Engineer: The target is a type II toxin-antitoxin system HigB family toxin from Cyanophyceae.

Target sequence: MHLISVGKLIKAAAQYPNTVEIVKNFAKKVENSNWRNLIDVQADYPSAEAVGRFTVFNIKGNRYRLILAIDYESQVASFKYFLNHADYSKDEWKNDPHY

Starting antibody Fv, heavy (HC) and light (LC) chains each numbered sequentially: VH: EVQLQQSGAELVKPGASVKLSCTASGFDDDDPYFHWVKQRPEQGLEWIGRINVLLGTTKYDPKFQGKATITADTSSNTAYLQLSSLTSEDTAVYYCARISLLEYWGQGTTLTVSS VL: DIVLTQSQKFMSTSVGDRVSVTCKASQNIRDFLAWYQQKPGQSPKALIYSATNRYSGVPDRFTGSGSGTDFTLTISNVQSEDLAEYFCQQSFGGLITFGGGTKLEIK

In silico complex, binder last:
């Protein structure tokens, strides 16, 4: 897939300790994947879930959430948010006009 | 202020290899893709592939698998196109282009493959 | 592979005219189409992205239209400096391909 805003994703992760290499490896997996649907995503990331028009991933167990907008037809994924558990639970990311 | 500076023209013999370069300046790092495009006389444009310089991940058009190798040096913000086993069919102008879509283009590098 | 077909390889027009360059995709690519201008001896220049949106600095006489499979670049009030080759390009599905090009000649 083509991953949009990789630089913003890395910058967002860098605000938290010991996250950058895990996020880079996740980004490499996305770019090397050809996911057709959520079932394909869940084969690689079993805890991934669709929430509205976004797909939410767990990073470092339950500590962080990485939020992508995935367009399966065009094979484009866009980075939206990287949040700790507390900020994710506030649901403020659901105010995104693309949600 | 954004610039893509490509390496100079090359004249090489059949069977050799060549490495072309493209250095970017003035770009934001949010979408760190370098693309390579081939243009032959009387031919259209052919996308060769791209590299994400932050991740090192590549993608190629199947026609260039085994012919082209795209690499990058993040510290110098430079992408490279290596072409192997050169034939007369590789004689072309090679462009680099930057950002997620091909919005900005370098000046082109002329490659001539001749005996 | 997604094939882009520009059925007219050459077109001839006059200053002040309106001309349309067409591009047909082999499958639905929604609006994932761009247009480029290449003047003789120059690098390609981006004109249109997402089928209809002009890049900054592109004159208003260049308009993109269409979606799905059928796309058009229209040049209104053609100027002598519009002598160029025009290419469509798609980015749908992970590979980039170009149309064969249309050479516009100005009488």
């Amino acid at each position: 897939m083509h991953l949009i805003s990789v630089g913003k994703l890395i910058k967002a992760a860098a605000q938290y300790p010991n996250t950058v290499e895990i996020v880079k490896n996740f980004a490499k997996k996305v770019e090397n994947s050809n996911w057709r649907n959520l079932i394909d995503v869940q084969a690689d990331y079993p805890s991934a879930e669709a929430v509205g028009r976004f797909t939410v991933f767990n990073i470092k167990g339950n500590r962080y959430r990485l939020i992508l907008a995935i367009d399966y037809e065009s094979q484009v994924a866009s980075f939206k948010y990287f949040l700790n558990h507390a900020d994710y639970s506030k649901d403020e990311w659901k105010n995104d006009p693309h949600y | 202020e954004v610039q893509l500076q490509q390496s100079g023209a090359e004249l090489v013999k059949p069977g050799a290899s060549v490495k072309l370069s493209c250095t970017a300046s003035g770009f934001d790092d949010d979408d760190p893709y370098f693309h390579w495009v081939k243009q032959r006389p009387e031919q259209g444009l052919e996308w060769i592939g791209r590299i994400n310089v932050l991740l090192g991940t590549t993608k190629y058009d199947p026609k260039f698998q085994g012919k082209a190798t795209i690499t990058a040096d993040t510290s110098s913000n430079t992408a490279y196109l290596q072409l192997s086993s050169l034939t007369s069919e590789d004689t072309a102008v090679y462009y680099c282009a930057r950002i997620s879509l091909l919005e900005y283009w370098g000046q082109g590098t002329t490659l001539t493959v001749s005996s | 592979d997604i094939v882009l077909t520009q059925s007219q390889k050459f077109m001839s027009t006059s200053v002040g005219d309106r001309v349309s360059v067409t591009c047909k995709a082999s499958q639905n690519i929604r609006d994932f189409l761009a247009w480029y201008q290449q003047k003789p001896g120059q690098s390609p220049k981006a004109l249109i992205y997402s089928a209809t949106n002009r890049y900054s600095g592109v004159p208003d006489r260049f308009t993109g239209s269409g979606s799905g499979t059928d796309f058009t670049l229209t040049i209104s009030n053609v100027q002598s400096e519009d002598l160029a080759e025009y290419f469509c390009q798609q980015s749908f599905g992970g590979l980039i391909t170009f149309g064969g090009g249309t050479k516009l000649e100005i009488k």

Analyst: All structures and changes in binding here are computed predictions, not measurements.

Engineer: What happens in the first round, with HC Y33I/R50L and LC G94P?

Analyst: The design ranks far lower. HC Tyr33 hydrogen-bonds to target Glu31 and the Leu3 backbone, while HC Arg50 forms a salt bridge with Glu31. The aliphatic replacements can do neither, probably leaving that carboxylate short of partners. LC Pro94 adds a backbone hydrogen bond to target His2, but the starting design stays the incumbent.

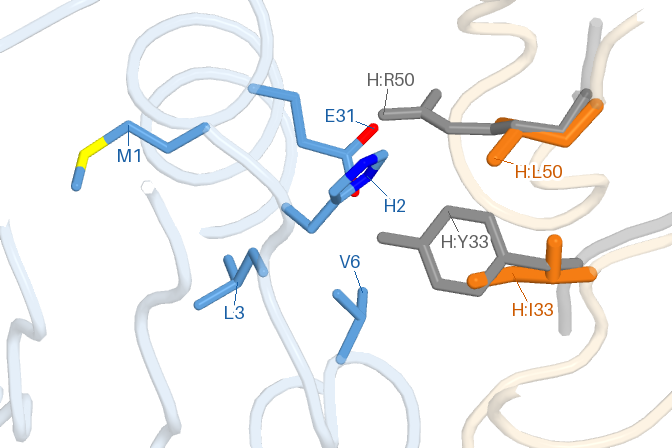
HC Y33I/R50L near target His2, Leu3 and Glu31, with old side chains gray, new ones orange and target residues blue. Throughout, dashed lines are the polar contacts of just the one model drawn; the text follows the consensus of the predictions, so the two can differ.

Engineer: How about HC Y33H with LC F32R?

Analyst: That is a predicted loss. HC His33 keeps the hydrogen bond to target Glu31 but not the one to Leu3, and LC Arg32 gains a salt bridge to target Asp71. HC Asp30 trades target Lys11 for Lys8. These mixed changes don't clearly explain the result.

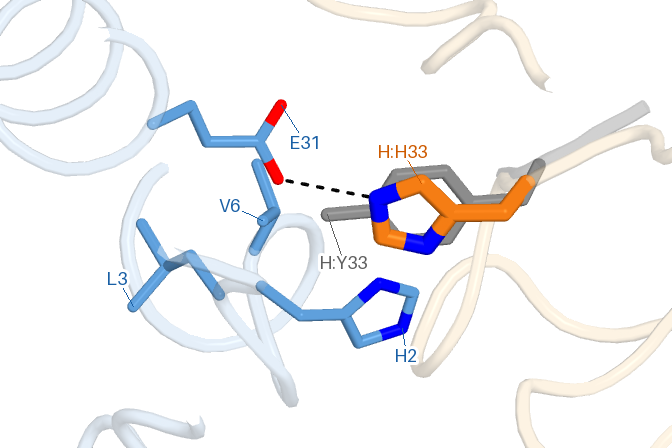
HC Y33H beside target His2, Leu3 and Glu31.

Engineer: And HC R50K with LC F32A/F92Y/G94N?

Analyst: It ranks below the incumbent. HC Lys50 retains the positive charge but loses the salt bridge to target Glu31, perhaps for lack of arginine's reach. LC Tyr92 shifts from target Glu73 and Ser74 to Gln75, while LC Ala32 and LC Asn94 gain hydrogen bonds to target Glu73 and Asn34, respectively.

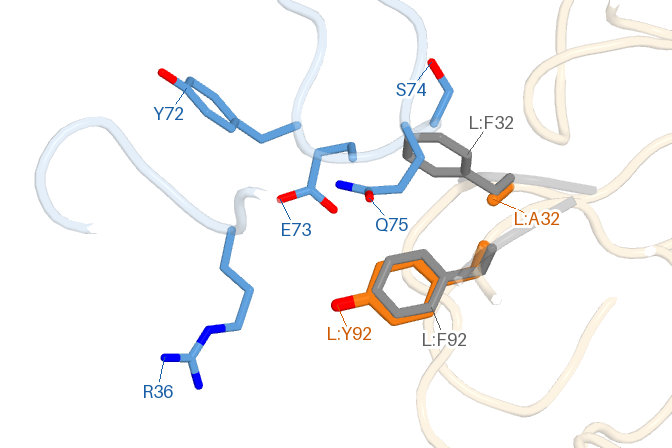
LC F32A/F92Y near target Glu73, Ser74 and Gln75, with the old binder laid onto the new pose.

Engineer: What does HC T57R/S100L do?

Analyst: It brings a large predicted loss, and the complex cannot be modelled reliably. HC Thr57 normally lies against the target helix at Lys28 and Glu31, hydrogen-bonding to the latter. Arginine might crowd that spot or be repelled by Lys28, but HC Leu100 could equally be responsible.

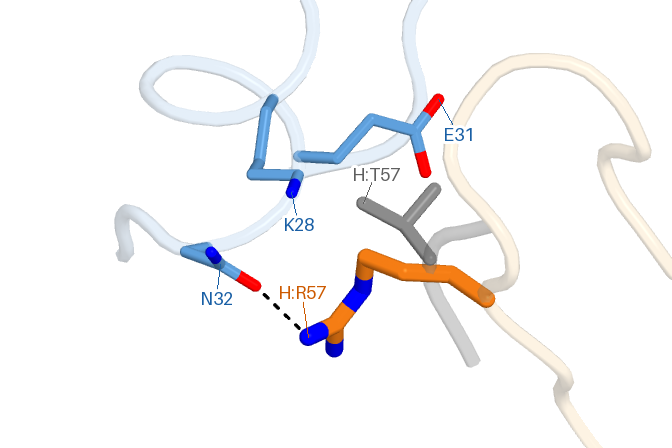
HC T57R with target Lys28, Glu31 and Asn32.

Engineer: Next is HC P32S/Y33S with LC G94Q.

Analyst: This ranks higher and becomes the incumbent. LC Gly94 only grazes the target, whereas glutamine reaches Met1 and Gln75 and hydrogen-bonds to Asn34 and Gln75. Its long arm and amide tip plausibly suit this polar patch. HC Ser32 makes no lasting contact, HC Ser33 gives up the tyrosine's bonds, and HC Arg50 and HC Asn52 let go of target Glu31. Those interactions are therefore not indispensable in every setting.

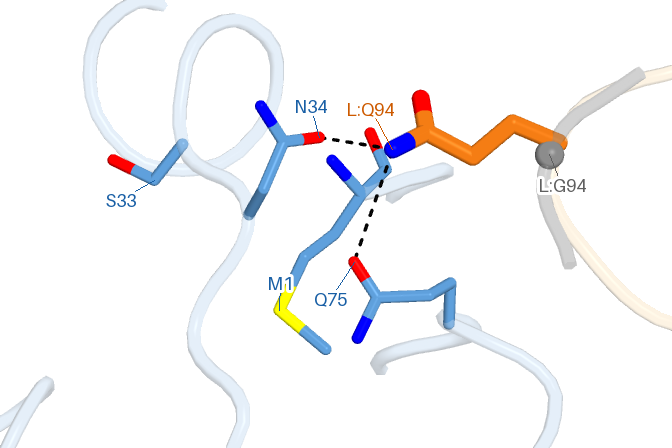
LC G94Q among target Met1, Asn34 and Gln75.

Engineer: From there, what about HC S33H/S100D with LC F32R/F92M?

Analyst: A predicted gain, so all four mutations carry forward. HC His33 hydrogen-bonds to target Glu31, and HC Arg50 recovers its salt bridge there while bonding to the Met1 backbone. HC Asp100 settles against target Ile4. LC Arg32 and LC Met92 cover much the same surface as the phenylalanines did. HC His33 and LC Arg32 ranked lower together in round two, so their value may depend on their neighbors, or the other mutations may supply the gain.

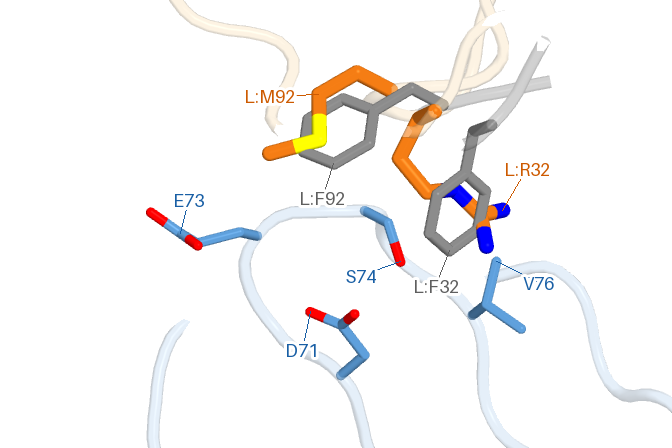
LC F32R/F92M beside target Asp71, Glu73 and Ser74.

Engineer: How does HC I99S with LC R32F/M92F/Q94N fare?

Analyst: The combination is predicted to be deleterious. The phenylalanines preserve the packing on target Ser74, and HC position 99 stays out of contact. LC Asn94, one carbon shorter than glutamine, still touches target Gln75 but loses the hydrogen bonds to His2 and Asn34. HC Arg50 also loses its polar contacts, so the cost may be spread across both chains.

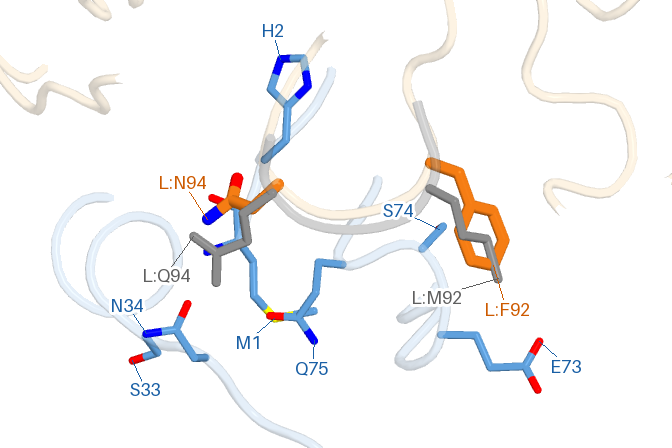
LC M92F/Q94N near target His2, Asn34, Ser74 and Gln75.

Engineer: What about LC S91Y/G93S?

Analyst: That pair ranks far lower. LC Gly93 makes a backbone-to-backbone hydrogen bond with target Ser74, and after the mutations neither position holds on to the target. The loop may need glycine's flexibility, or may have no room for tyrosine. LC Arg32 gains a salt bridge to target Asp71 but leaves Ser74.

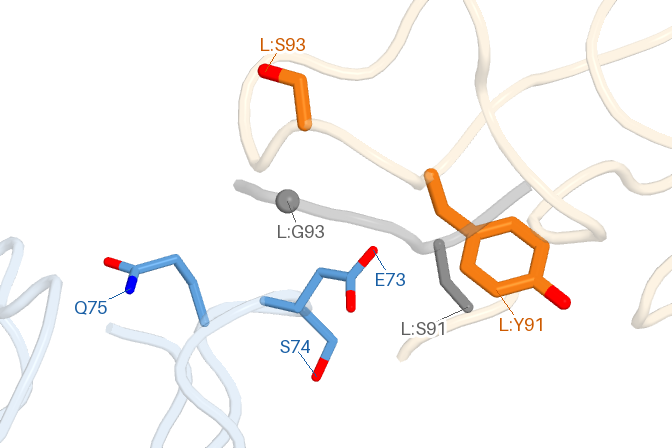
LC S91Y/G93S facing target Glu73, Ser74 and Gln75.

Engineer: And HC N52T/L54F/L55M?

Analyst: The predicted loss is large, with no dependable binding geometry. In the incumbent, HC Asn52 hydrogen-bonds to target Glu31, HC Leu54 rests on target Val6 and Ile10, and HC Leu55 lies between target Val6 and the helix bearing Ala27 and Lys28. The replacements remain largely hydrophobic, which suggests that shape matters too.

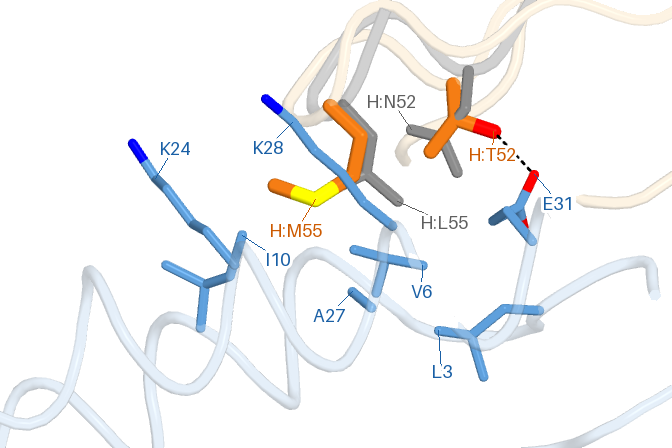
HC N52T/L55M near target Val6, Ala27, Lys28 and Glu31.

Engineer: What comes of HC S32D/E103G?

Analyst: It is predicted to be beneficial, and this is the new incumbent. HC Ser32 only brushes target Val6, while aspartate packs against it and hydrogen-bonds to the backbone of Val6 and Gly7. These residues begin a helix, where exposed backbone NH groups welcome a carboxylate. Such capping is a plausible reason for the gain. HC position 103 makes no steady contact either way, though an indirect contribution remains possible.

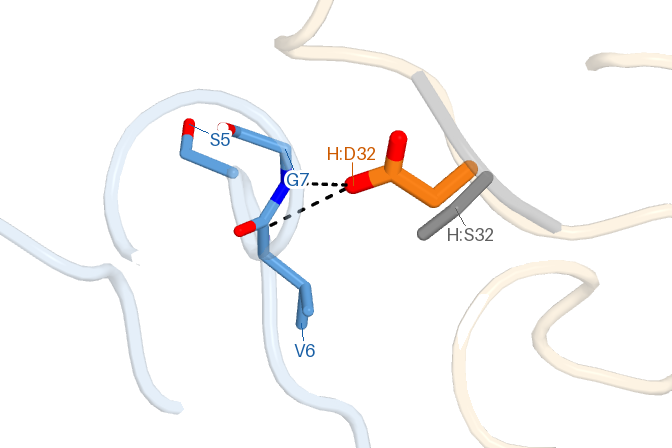
HC S32D beside target Ser5, Val6 and Gly7.

Engineer: Then HC D32P with LC R32K?

Analyst: That ranks far below the incumbent. HC Pro32 still touches target Val6, but its side chain cannot accept hydrogen bonds, so the cap is lost. Nearby, HC Asp29 loses its salt bridge to target Lys11. LC Lys32 also makes only glancing contact with target Ser74.

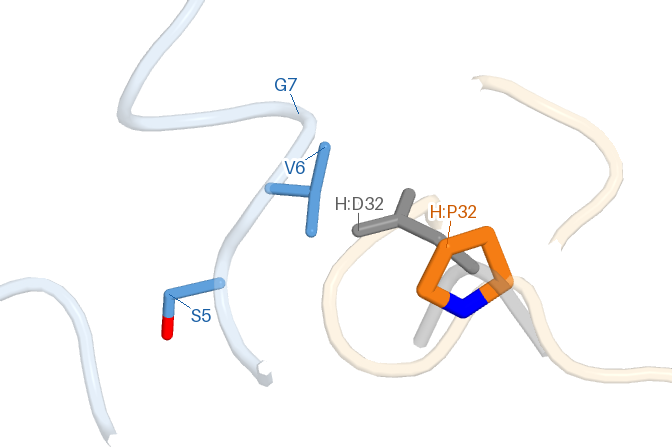
HC D32P with target Ser5, Val6 and Gly7.

Engineer: How does HC H35N/R50N/D100N with LC M92E compare?

Analyst: It gives a large predicted loss. HC Arg50 links target Met1, His2 and Glu31, and HC Asp100 now hydrogen-bonds to target His2 as well as packing on Ile4. None of the new asparagines keeps a steady contact, even the one at HC 35, where histidine skimmed target His2. LC Glu92 gives up methionine's packing, possibly repelled by target Glu73.

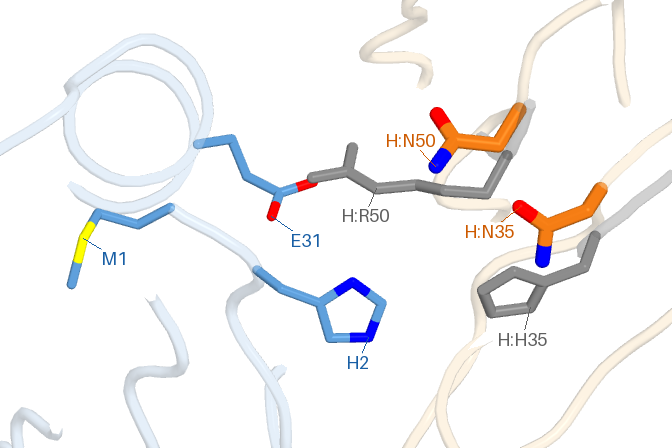
HC H35N/R50N near target Met1, His2 and Glu31.

Engineer: What about HC D30I/R50M/L55F?

Analyst: The design ranks far lower and has no trustworthy pose. The mutations remove HC Asp30's salt bridge to target Lys8 and HC Arg50's to target Glu31, and they enlarge HC Leu55 where it meets the helices. Any of these could matter.

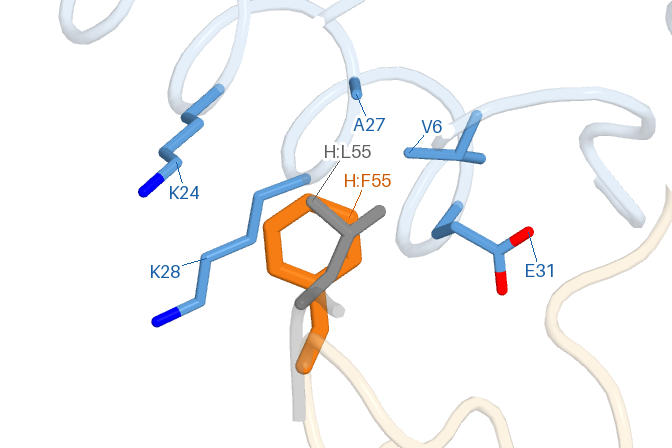
HC L55F among target Val6, Lys24, Ala27, Lys28 and Glu31.

Engineer: And HC D32P with LC R32F/M92F?

Analyst: This is a predicted loss. The LC phenylalanines reproduce the packing around target Glu73 and Ser74, but HC Pro32 has no lasting contact. HC Asp30 bonds to the backbone of target Val6 and Gly7 instead. Both returns to proline rank lower, consistent with a useful cap from HC Asp32, although neither isolates it.

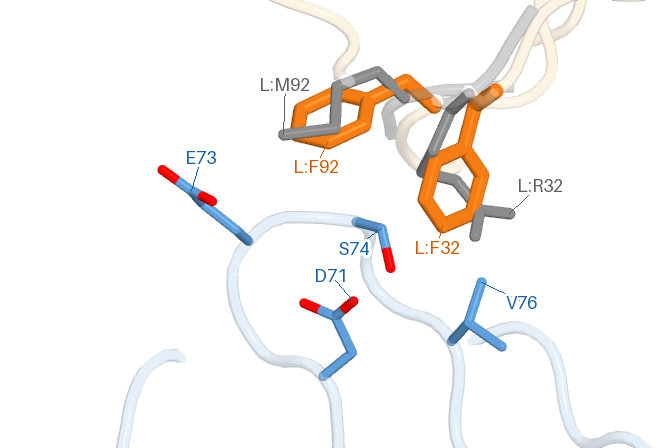
LC R32F/M92F beside target Asp71, Glu73 and Ser74.

Engineer: What happens with HC D30N/R50G/D100E and LC R32E?

Analyst: They are predicted to be strongly deleterious. HC Asn30 reduces the salt bridge with target Lys8 to a hydrogen bond, and HC Gly50 loses all of arginine's contacts. HC Glu100 leaves target His2 and Ile4 despite keeping its charge. LC Glu32 puts a negative charge near target Asp71, where repulsion is likely.

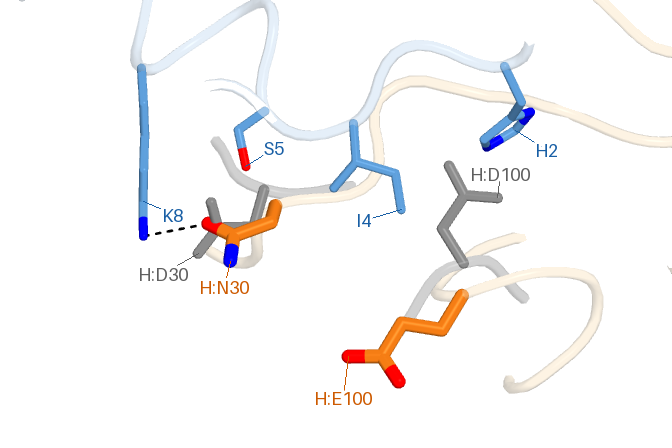
HC D30N/D100E near target His2, Ile4, Ser5 and Lys8.

Engineer: How about HC R50N/D100N with LC R30L/S91N?

Analyst: The incumbent ranks higher. The HC asparagines again largely release the target's N-terminal residues and Glu31. LC Leu30 touches target Glu73 but cannot replace arginine's salt bridges to Asp71 and Glu73. LC position 91 stays marginal.

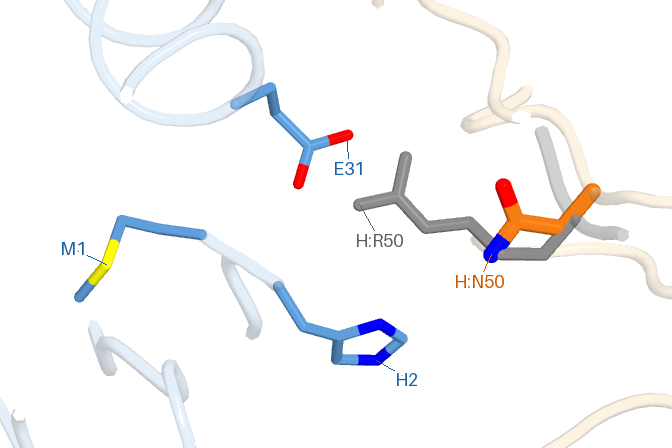
HC R50N with target Met1, His2 and Glu31.

Engineer: What does HC N52G/L55F give?

Analyst: A large predicted loss. HC Phe55 keeps most of leucine's contacts but misses target Glu31, and HC Gly52 drops asparagine's light touch on it. HC His33 also loses its hydrogen bond to that glutamate. The ring may fit poorly, or glycine may loosen the loop.

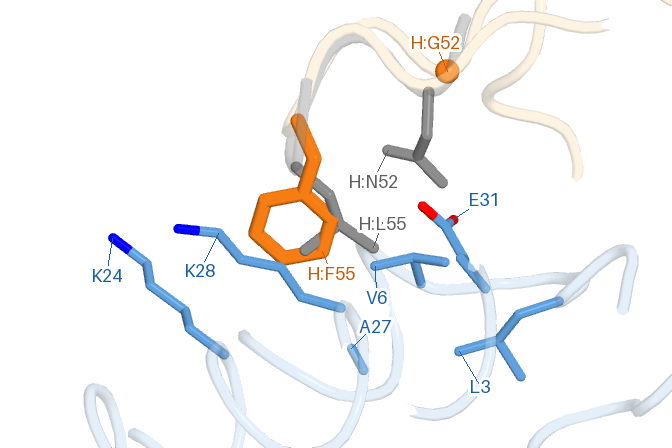
HC N52G/L55F near target Leu3, Val6, Lys28 and Glu31.

Engineer: And HC R50K/N52G/L55I with LC Q94L?

Analyst: It ranks lower. HC Lys50 bonds to target His2 but not to Met1 or Glu31. HC Ile55 keeps leucine's contacts except target Lys24, and LC Leu94 packs on target Met1 and Gln75 but cannot hydrogen-bond to Asn34. With HC Gly52 present in both, the milder loss than in the previous round hints that isoleucine fits better than phenylalanine, though other mutations differ too.

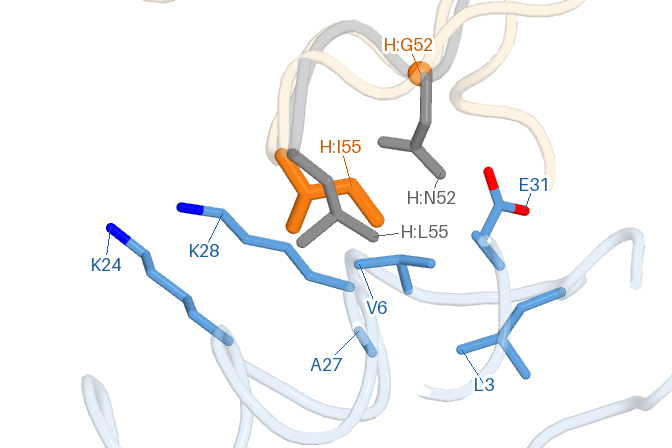
HC N52G/L55I near target Val6, Lys24, Ala27 and Glu31.

Engineer: Which design is best overall?

Analyst: The incumbent from round ten, carrying HC P32D/Y33H/S100D/E103G and LC F32R/F92M/G94Q. It ranks far above the start, and its predicted interface is confident.

Final sequences: VH: EVQLQQSGAELVKPGASVKLSCTASGFDDDDDHFHWVKQRPEQGLEWIGRINVLLGTTKYDPKFQGKATITADTSSNTAYLQLSSLTSEDTAVYYCARIDLLGYWGQGTTLTVSS VL: DIVLTQSQKFMSTSVGDRVSVTCKASQNIRDRLAWYQQKPGQSPKALIYSATNRYSGVPDRFTGSGSGTDFTLTISNVQSEDLAEYFCQQSMGQLITFGGGTKLEIK

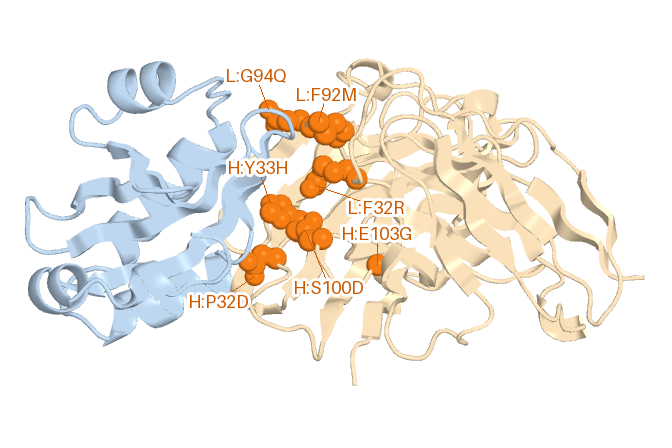
The whole final complex, with the target pale blue, the binder pale orange and side chains that differ from the start as orange spheres.

Engineer: So what does this target want from a binder?

Analyst: The predictions favor acidic residues at the target's first helix: HC Asp32 capping Val6 and Gly7, HC Asp30 pairing with Lys8, and HC Asp29 with Lys11. They favor polar partners for target His2 and Glu31, chiefly HC Arg50, supported by HC His33, HC Thr57 and HC Asp100. HC Leu54 and HC Leu55 supply aliphatic packing around target Val6, Ile10 and Ala27.

At the target's acidic Asp71 and Glu73, the favored partner is positive LC Arg30. LC Arg32 and LC Met92 cover target Ser74, LC Gly93 lets the backbone approach it, and the long amide of LC Gln94 reaches target Asn34.

The predictions disfavor replacing HC Arg50, even with lysine, putting aromatic rings at HC 54 or 55, enlarging LC 91 and 93, and placing acids at LC 32 or 92. Every round combines mutations, so these preferences are inferred from groups of changes.